# Side chain by side chain: a minibinder against a four helix bundle

The target is a four helix bundle protein from Bacteroidota.

Target sequence: MDFNQLFRDRTKNFSISIIKSLSSLPYSDALSIIRKQIIRSSTSVAANYRAVARARSEKERFAKICIVVEEIDETQLWLEIIEELGYLSPENILNLKSECEELVKVMTTYKFKLSQNKTE

Starting binder sequence: PSEEEIVRNLIVEVLQNMKDKNLQLADKIDAVIDSGKAPSDQAVQELRNLMDEALEAASFYQELIDGVQ

Co-folded model of the target and the binder:
């Protein structure tokens, strides 16, 4: 399976998992803020990764991967907050955090590799 | 409306906002192309590629909206 296709699918599926998890939770003012922010950031990861996969130049690809890294880092922060507040079952939050941590590592490594190419 | 419907509507609102931002970007790019201000055919093609990316992102957000409803 192509690397770009693999992570295009994984980022999409990750965002859907977050939407499903947050859809099941009741309304509250605090949760409304958190829900909006994590859905925005996680779906932005997926949307911008599609642009990484389609990029026509190294400059364009690097610009988009920078956004992906920023959004996945923010998503990780929101998952840590959700865990601390106890909104999701231990199994659900551990599964989301595990996938998020892997995506952070992969995208950060990809960004670093692209930054080496860009400077050269 | 039920609490469940309220939450669903809030989620759709977030996704719709992201879709709309991408459509607005595509509209701005289209206006630049139509103005004739781009300096070359290559620049026009680059703008068309950026417009296509924005439209694809909007389509992605619509897919997510459909899945929530």
């Amino acid at each position: 399976m192509d690397f770009n296709q693999l992570f295009r699918d994984r980022t999409k599926n990750f965002s859907i998992s977050i939407i499903k998890s947050l859809s099941s939770l009741p309304y509250s003012d605090a949760l409304s803020i958190i829900r909006k922010q994590i859905i925005r950031s996680s779906t932005s990861v997926a949307a911008n990764y599609r642009a990484v996969a389609r990029a026509r130049s190294e400059k364009e690809r690097f610009a988009k991967i920078c956004i992906v890294v920023e959004e996945i880092d923010e998503t990780q922060l929101w998952l840590e907050i959700i865990e601390e507040l106890g909104y999701l079952s231990p199994e659900n939050i551990l599964n989301l955090k595990s996938e998020c941590e892997e995506l952070v590592k992969v995208m950060t490594t990809y960004k670093f590799k692209l930054s080496q190419n860009k400077t050269e | 409306p039920s609490e469940e419907e309220i939450v669903r509507n809030l989620i759709v609102e977030v996704l719709q906002n992201m879709k709309d931002k991408n459509l607005q970007l595509a509209d701005k790019i289209d206006a630049v192309i139509d103005s004739g201000k781009a300096p070359s055919d290559q620049a026009v093609q680059e703008l068309r590629n950026l417009m296509d990316e924005a439209l694809e992102a909007a389509s992605f957000y619509q897919e997510l909206i459909d899945g929530v409803q």

All structures and outcomes here are computed predictions, with nothing measured in a lab.

## The binder's two helices

Q: In the starting binder, Leu15 grazes target Ile19, Ile39 and Thr43, Glu53 sits near the like-charged target Glu60, and Tyr61 rests on target Thr43 and Ala47. Do Leu15→Thr, Glu53→Trp and Tyr61→Asn make a better binder?

A: No, they are predicted to make a far worse one, so the start remains the running best. No reliable bound arrangement emerges, which leaves the cause open.

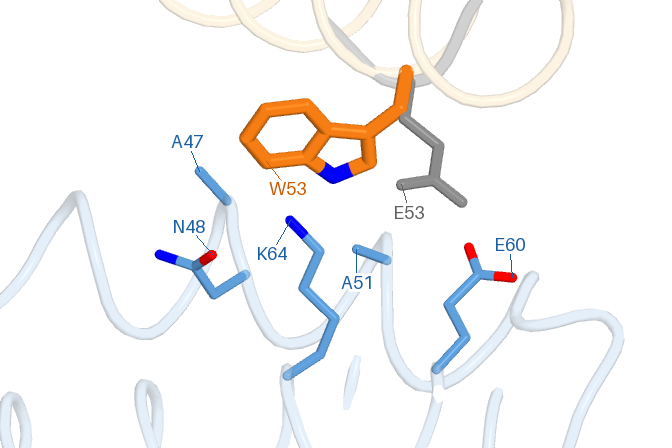
Glu53→Trp is overlaid on the earlier pose near target Ala51, Glu60 and Lys64, with the old side chain gray, the new one orange and target residues blue. Throughout, dashed lines are the polar contacts of just the one model drawn; the description keeps to bonds found in a majority of the models.

Q: Binder Val7 touches target Ser23, Tyr27 and Arg35, Phe60 lies against target Lys12, Ala46, Ala47 and Arg50, and Leu64 meets target Ile16 and Thr43. Does a variant with Val7→Tyr, Phe60→Gln and Leu64→Trp outperform the running best?

A: No, it is predicted to underperform badly, and its placement is uncertain. Crowding from two larger side chains could contribute, as could losing the ring at position 60.

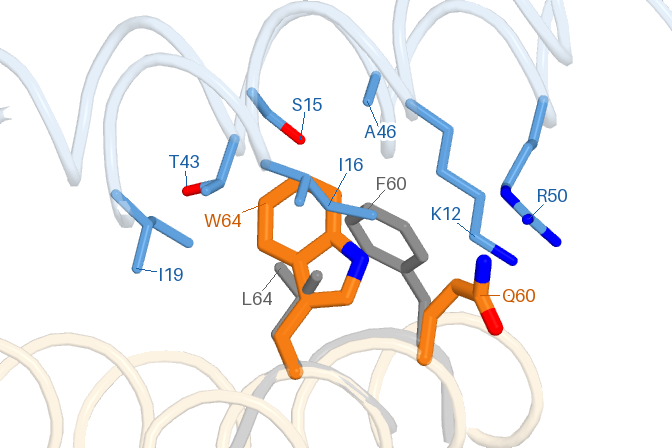
Phe60→Gln and Leu64→Trp are overlaid on the earlier pose near target Lys12, Ile16, Thr43 and Arg50.

Q: Binder Ile11 sits against target Ser23, Arg35 and Ile39, Val14 against target Lys36, Ile39 and Arg40, and Asn49 against target Arg56. How does a variant with Ile11→Lys, Val14→Leu and Asn49→Trp bind compared with the running best?

A: It is predicted to bind far more weakly, with no dependable pose. Lysine seems a poor match for a nonpolar contact bordered by arginine, but its effect is not isolated.

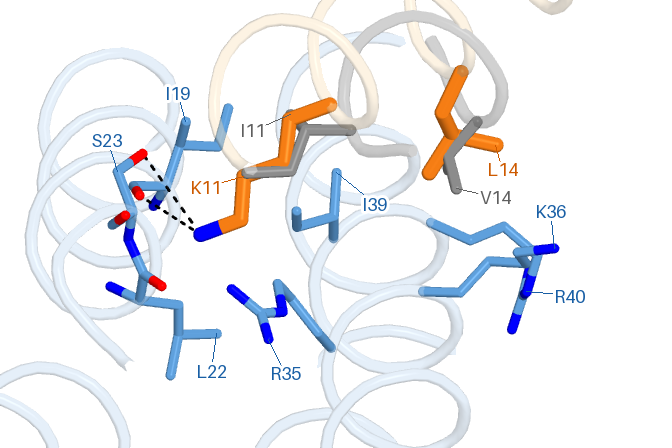
Ile11→Lys and Val14→Leu are shown with target Ser23, Arg35, Lys36, Ile39 and Arg40.

Q: Leu10, on the binder's first helix, leans on Tyr27 in a target loop. Does Leu10→Asp damage binding?

A: It doesn't; predicted binding improves greatly, and this variant becomes the running best. Asp10 hydrogen-bonds to target Ser32 and lies against target Lys36, forming a salt bridge, a close pairing of opposite charges. Binder Glu13 also gains a bridge to that lysine, while binder Ile6 now meets target Tyr27. A short acid probably suits this polar, positive patch better than leucine does.

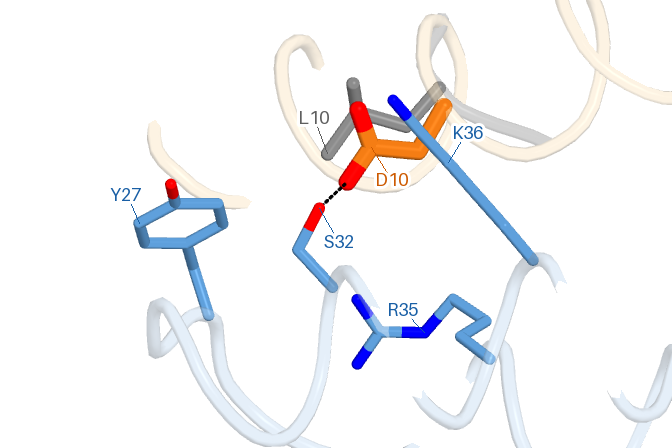
Leu10→Asp is shown with target Tyr27, Ser32, Arg35 and Lys36.

Q: Binder Glu13 and Glu56 form salt bridges with target Lys36 and Arg54, respectively, and binder Leu64 touches target Ile16 and Thr43. Where does a variant with Glu13→Gln, Glu56→Asp and Leu64→Pro stand relative to the running best?

A: Far behind in predicted binding, with no trustworthy pose. Proline lacks the backbone hydrogen that helps hold a helix together, making it a plausible culprit, though the three changes arrive together.

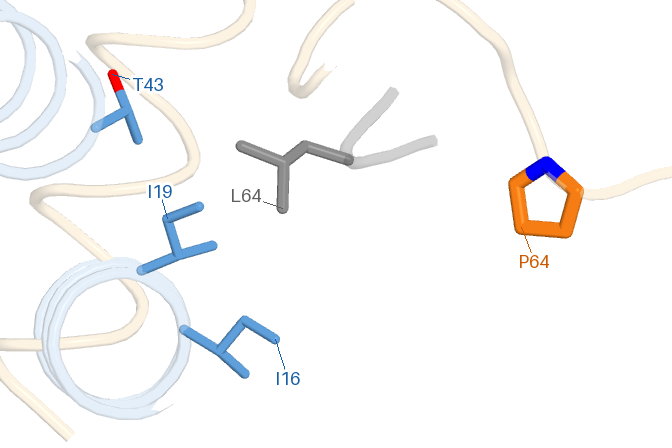
Leu64→Pro is overlaid on the earlier pose near target Ile16, Ile19 and Thr43.

## The target loops at Tyr27 and Arg56

Q: Binder Val7 contacts target Ser23, Tyr27 and Arg35, and Asn49 hydrogen-bonds to target Arg56. Binder Glu53, still near target Glu60, touches target Ala51 and pairs with target Lys64. Do Val7→Glu, Asn49→Gln and Glu53→Lys make a better binder?

A: No, the prediction is for a much worse one that cannot be placed reliably. Possible costs include putting a charge into valine's packing site and facing target Lys64 with another lysine.

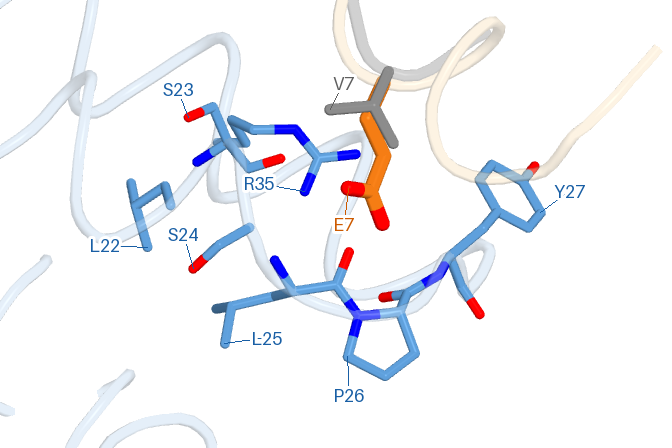
Val7→Glu is shown with target Ser23, Tyr27 and Arg35.

Q: Binder Asn49 both touches target Arg56 and hydrogen-bonds to it. Does the Asn49→Glu variant outperform the running best?

A: No, they are predicted to perform about alike, and Asn49 stays. Glutamate still touches the arginine but forms neither the hydrogen bond nor a salt bridge. Placing opposite charges near each other does not guarantee a gain.

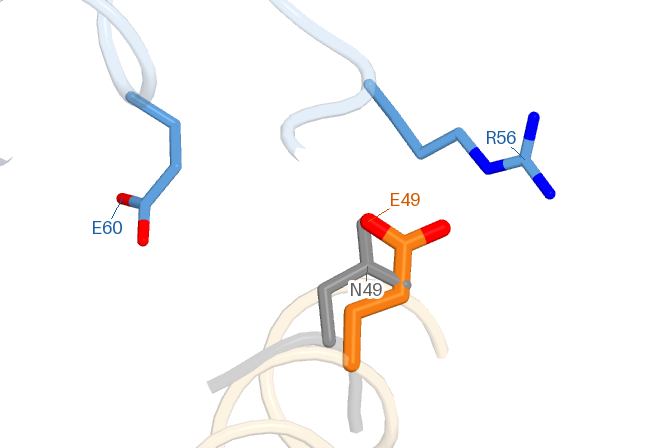
Asn49→Glu is shown with target Arg56 and Glu60.

Q: Near the start of the binder's first helix, Glu3 lies against target Pro26 and Tyr27 and hydrogen-bonds to the tyrosine's backbone. How does the Glu3→Ile variant bind compared with the running best?

A: It is predicted to bind more weakly. Isoleucine only brushes the two loop residues, and its side chain cannot hydrogen-bond. Glutamate's reach and polar tip probably help hold this end of the helix against the loop.

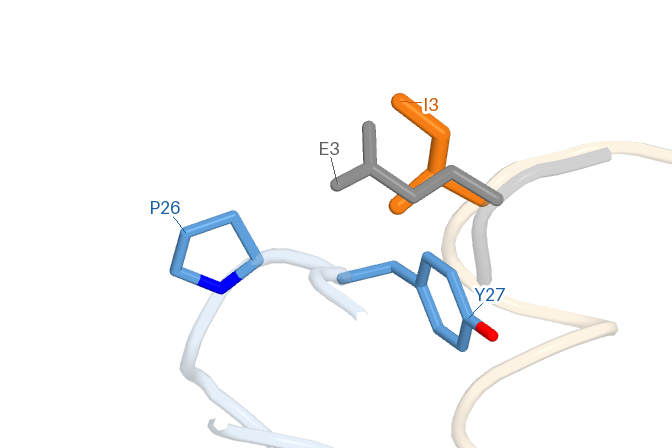
Glu3→Ile is shown with target Pro26 and Tyr27.

## Along the target helix from Ser32 to Arg54

Q: Tyr61, on the binder's second helix, covers target Thr43 and Ala47. Does Tyr61→His damage binding?

A: It does; predicted binding suffers severely. Histidine hydrogen-bonds to target Thr43, and binder Met18 gains contact with target Ser44, but the tyrosine's packing is gone. Covering these small target residues with a broad ring appears to matter more than adding a polar bond.

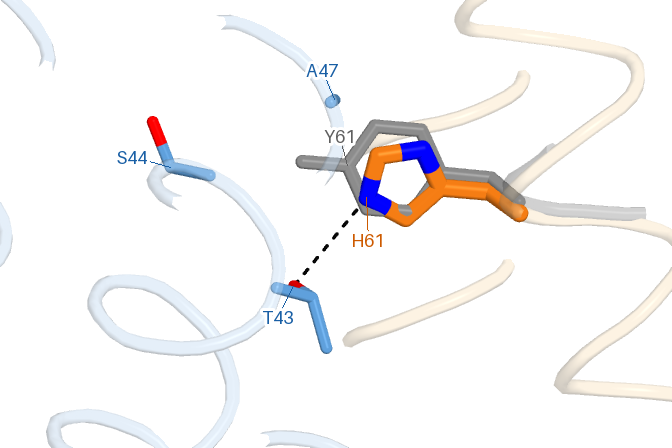
Tyr61→His is shown with target Thr43, Ser44 and Ala47.

Q: Binder Asp10 has a hydrogen bond to target Ser32 and a salt bridge to target Lys36. Where does the Asp10→Gln variant stand relative to the running best?

A: Behind it in predicted binding. Glutamine touches target Tyr27 and Lys36 and hydrogen-bonds to target Ser32 and Arg35, yet the lysine loses its salt bridges to both binder positions 10 and 13. This suggests that negative charge supplies something neutral hydrogen bonds do not replace.

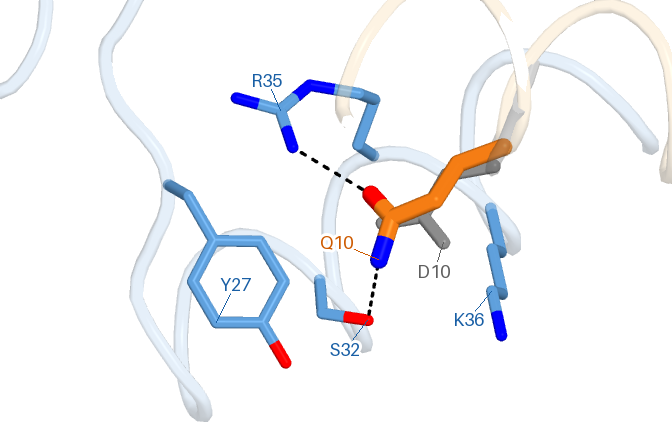
Asp10→Gln is shown with target Tyr27, Ser32, Arg35 and Lys36.

Q: Binder Asp10 engages target Ser32 and Lys36, Asp52 skims target Arg56, and Glu53 pairs with target Lys64 beside target Ala51 and Glu60. Do Asp10→Ile, Asp52→Asn and Glu53→Arg make a better binder?

A: No, the computed result is far worse, with no clear bound arrangement. Removing three acids and adding an arginine probably works against a target surface so rich in positive charge.

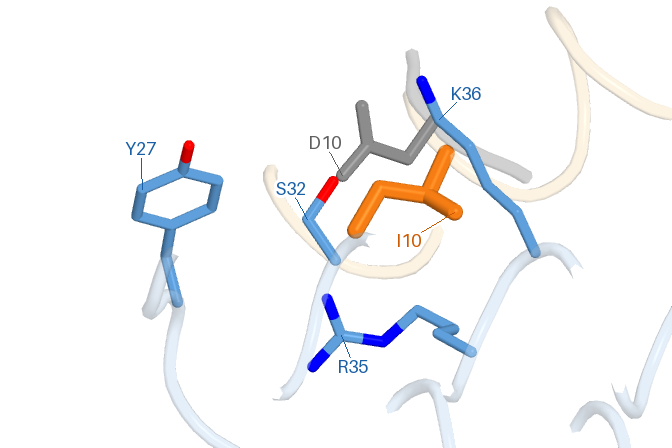
Asp10→Ile is overlaid on the earlier pose near target Ser32, Arg35 and Lys36.

Q: Glu56, on the binder's second helix, lies along target Arg54 and forms a salt bridge with it. Does Glu56→Asp alone outperform the running best?

A: Yes, it is predicted to outperform, and it becomes the running best. Aspartate keeps touching target Arg54 while its salt bridge goes to target Arg50. Being one carbon shorter may position the same charge more favorably. The earlier triple variant containing this change conceals its benefit.

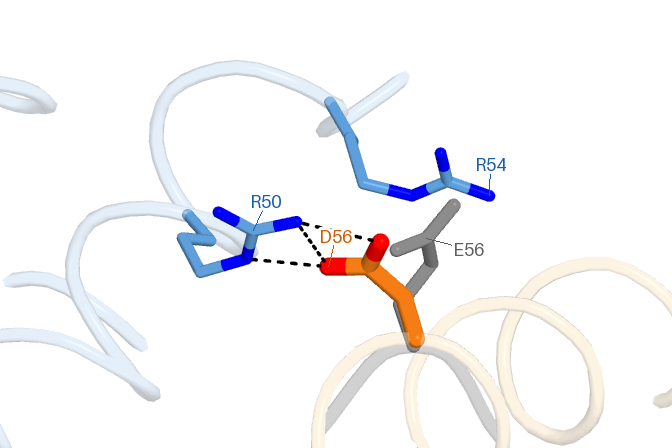
Glu56→Asp is shown with target Arg50 and Arg54.

Q: Binder Phe60 nestles among target Lys12, Ala46, Ala47 and Arg50. How does the Phe60→Trp variant bind compared with the running best?

A: It is expected to bind more weakly. Tryptophan trades target Lys12 for target Thr43 and keeps the other contacts. Binder Tyr61 gains hydrogen bonds to target Thr43 and the backbone of target Ser44, but binder Leu64 loses target Ile16. The larger ring may disturb nearby nonpolar packing more than those bonds can repay.

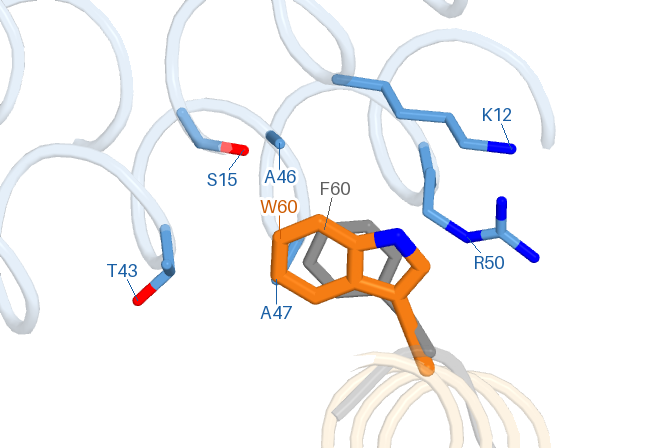
Phe60→Trp is shown with target Lys12, Thr43, Ala46, Ala47 and Arg50.

## The nonpolar contacts and their charged neighbors

Q: Binder Glu3 holds target Pro26 and Tyr27, Val7 meets target Ser23, Tyr27 and Arg35, and Asp56 engages target Arg50 and Arg54. Do Glu3→Arg, Val7→Ile and Asp56→Glu damage binding?

A: They do; predicted binding suffers greatly. Arg3 finds no lasting contact, Ile7 keeps valine's partners, and Glu56 returns its salt bridge to target Arg54. Losing the loop contact and undoing the aspartate probably both contribute, in line with the single changes at those positions.

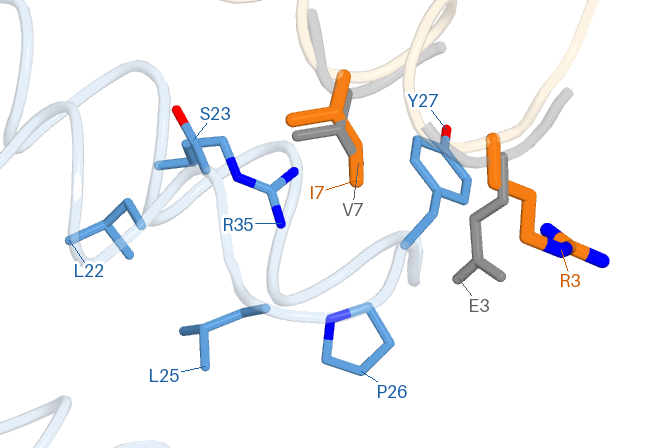
Val7→Ile and Glu3→Arg are shown with target Ser23, Pro26, Tyr27 and Arg35.

Q: Binder Ile6 touches target Tyr27, Met18 touches target Arg40, and Glu53 pairs with target Lys64 while close to target Glu60. Where does a variant with Ile6→Leu, Met18→Glu and Glu53→Asn stand relative to the running best?

A: Ahead in predicted binding, so all three changes carry forward. Leu6 and Glu18 keep their predecessors' partners, while Asn53 touches target Ala51 and hydrogen-bonds to target Arg54 and Glu60. Binder Asp10 also settles against target Ser32, and binder Ile11 against target Ile19. Replacing repulsion with hydrogen bonds is an appealing explanation, but no change can take the credit alone.

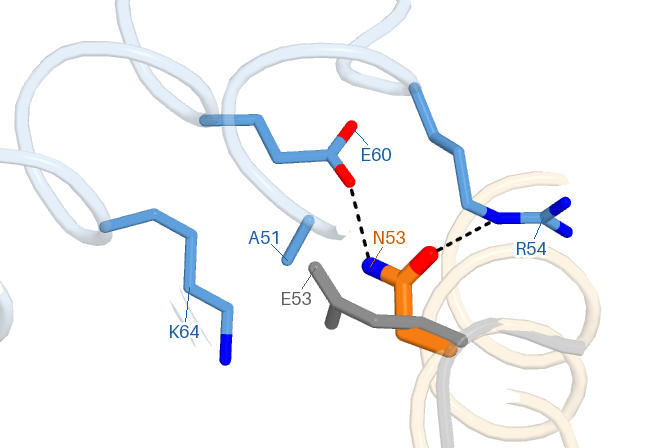
Glu53→Asn is shown with target Ala51, Arg54, Glu60 and Lys64.

Q: Binder Ile11 contacts target Ile19, Ser23, Arg35 and Ile39, Phe60 occupies the site around target Ala46 and Ala47, and Leu64 meets target Ile16 and Thr43. Do Ile11→Leu, Phe60→Tyr and Leu64→Asp make a better binder?

A: No, a far worse one is predicted, and its pose is unresolved. An acid facing target Ile16 looks especially unfavorable, although the two subtler changes may also cost something.

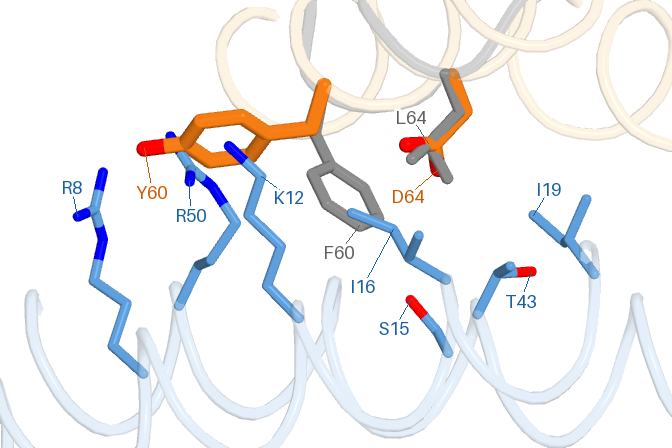
Phe60→Tyr and Leu64→Asp are overlaid on the earlier pose near target Lys12, Ile16, Thr43 and Arg50.

Q: Binder Leu6 rests on target Tyr27, and Leu64 on target Ile16 and Thr43. Binder Asp10 bonds to target Ser32 and now bridges to both target Arg35 and Lys36. Does a variant with Leu6→Asp, Asp10→Gln and Leu64→His outperform the running best?

A: No, it underperforms by a wide predicted margin, without a reliable placement. Glutamine at position 10 is unfavorable alone in an earlier variant, and making two leucine sites polar may add to the loss.

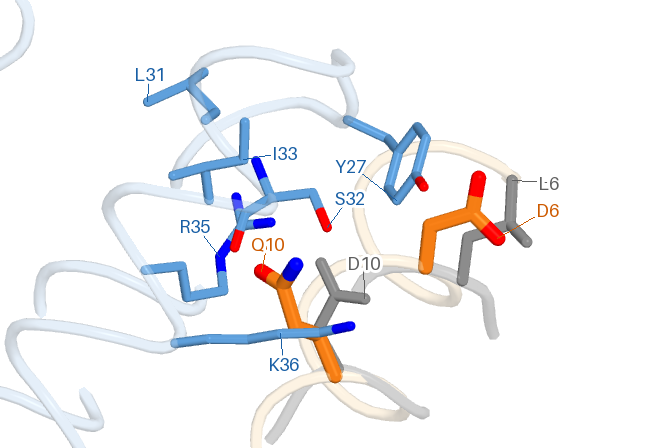
Asp10→Gln and Leu6→Asp are overlaid on the earlier pose near target Tyr27, Ser32, Arg35 and Lys36.

Q: Binder Glu13 forms a salt bridge with target Lys36. How does the Glu13→Tyr variant bind compared with the running best?

A: It is predicted to bind about equally well, and Glu13 stays. Tyrosine lies against the lysine instead. That packing may offset the lost bridge, or the bridge may matter little with binder Asp10 nearby.

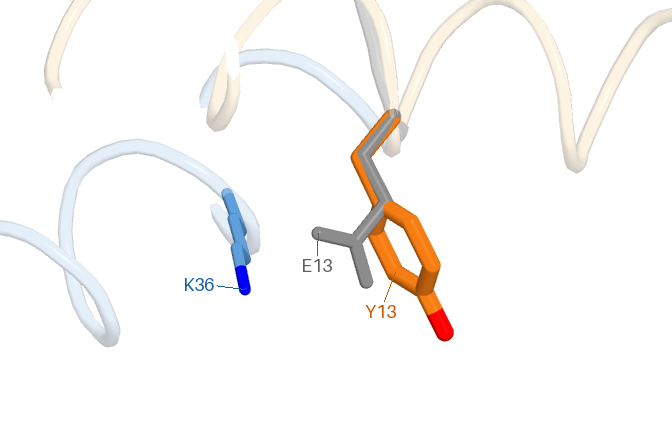
Glu13→Tyr is shown with target Lys36.

## The whole interface

The overall best design carries Ile6→Leu, Leu10→Asp, Met18→Glu, Glu53→Asn and Glu56→Asp. It is predicted to bind far better than the start, and its interface is modelled with confidence.

Its sequence: PSEEELVRNDIVEVLQNEKDKNLQLADKIDAVIDSGKAPSDQAVQELRNLMDNALDAASFYQELIDGVQ

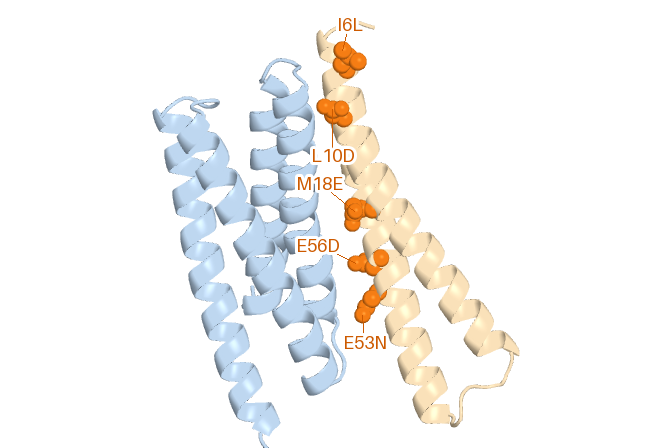
The final complex shows the target in pale blue and the binder in pale orange, with side chains that differ from the start as orange spheres.

On the binder's first helix, the predictions favor aspartate at position 10, facing target Ser32, Arg35 and Lys36, and glutamate at position 3, reaching the backbone of target Tyr27. Nonpolar binder residues 6, 7, 11 and 14 cover the surface around target Tyr27 and Ile39, though none is tested alone.

On the second helix, they favor aspartate over glutamate at position 56, beside target Arg50 and Arg54. Ring choice matters around target Ala47, where binder Phe60 is preferred to tryptophan and Tyr61 is strongly preferred to histidine. Binder Leu64 against target Ile16 and neutral Asn53 beside target Glu60 also look suitable, on the evidence of combined changes. Binder positions 13 and 49 each tolerate the one replacement tried alone.

The predictions argue against removing the acids at binder positions 3 and 10 or giving up nonpolar packing for extra hydrogen bonds. More tentatively, they discourage adding positive charge against this lysine- and arginine-rich face, or putting proline, a polar group or a bulky ring at binder position 64.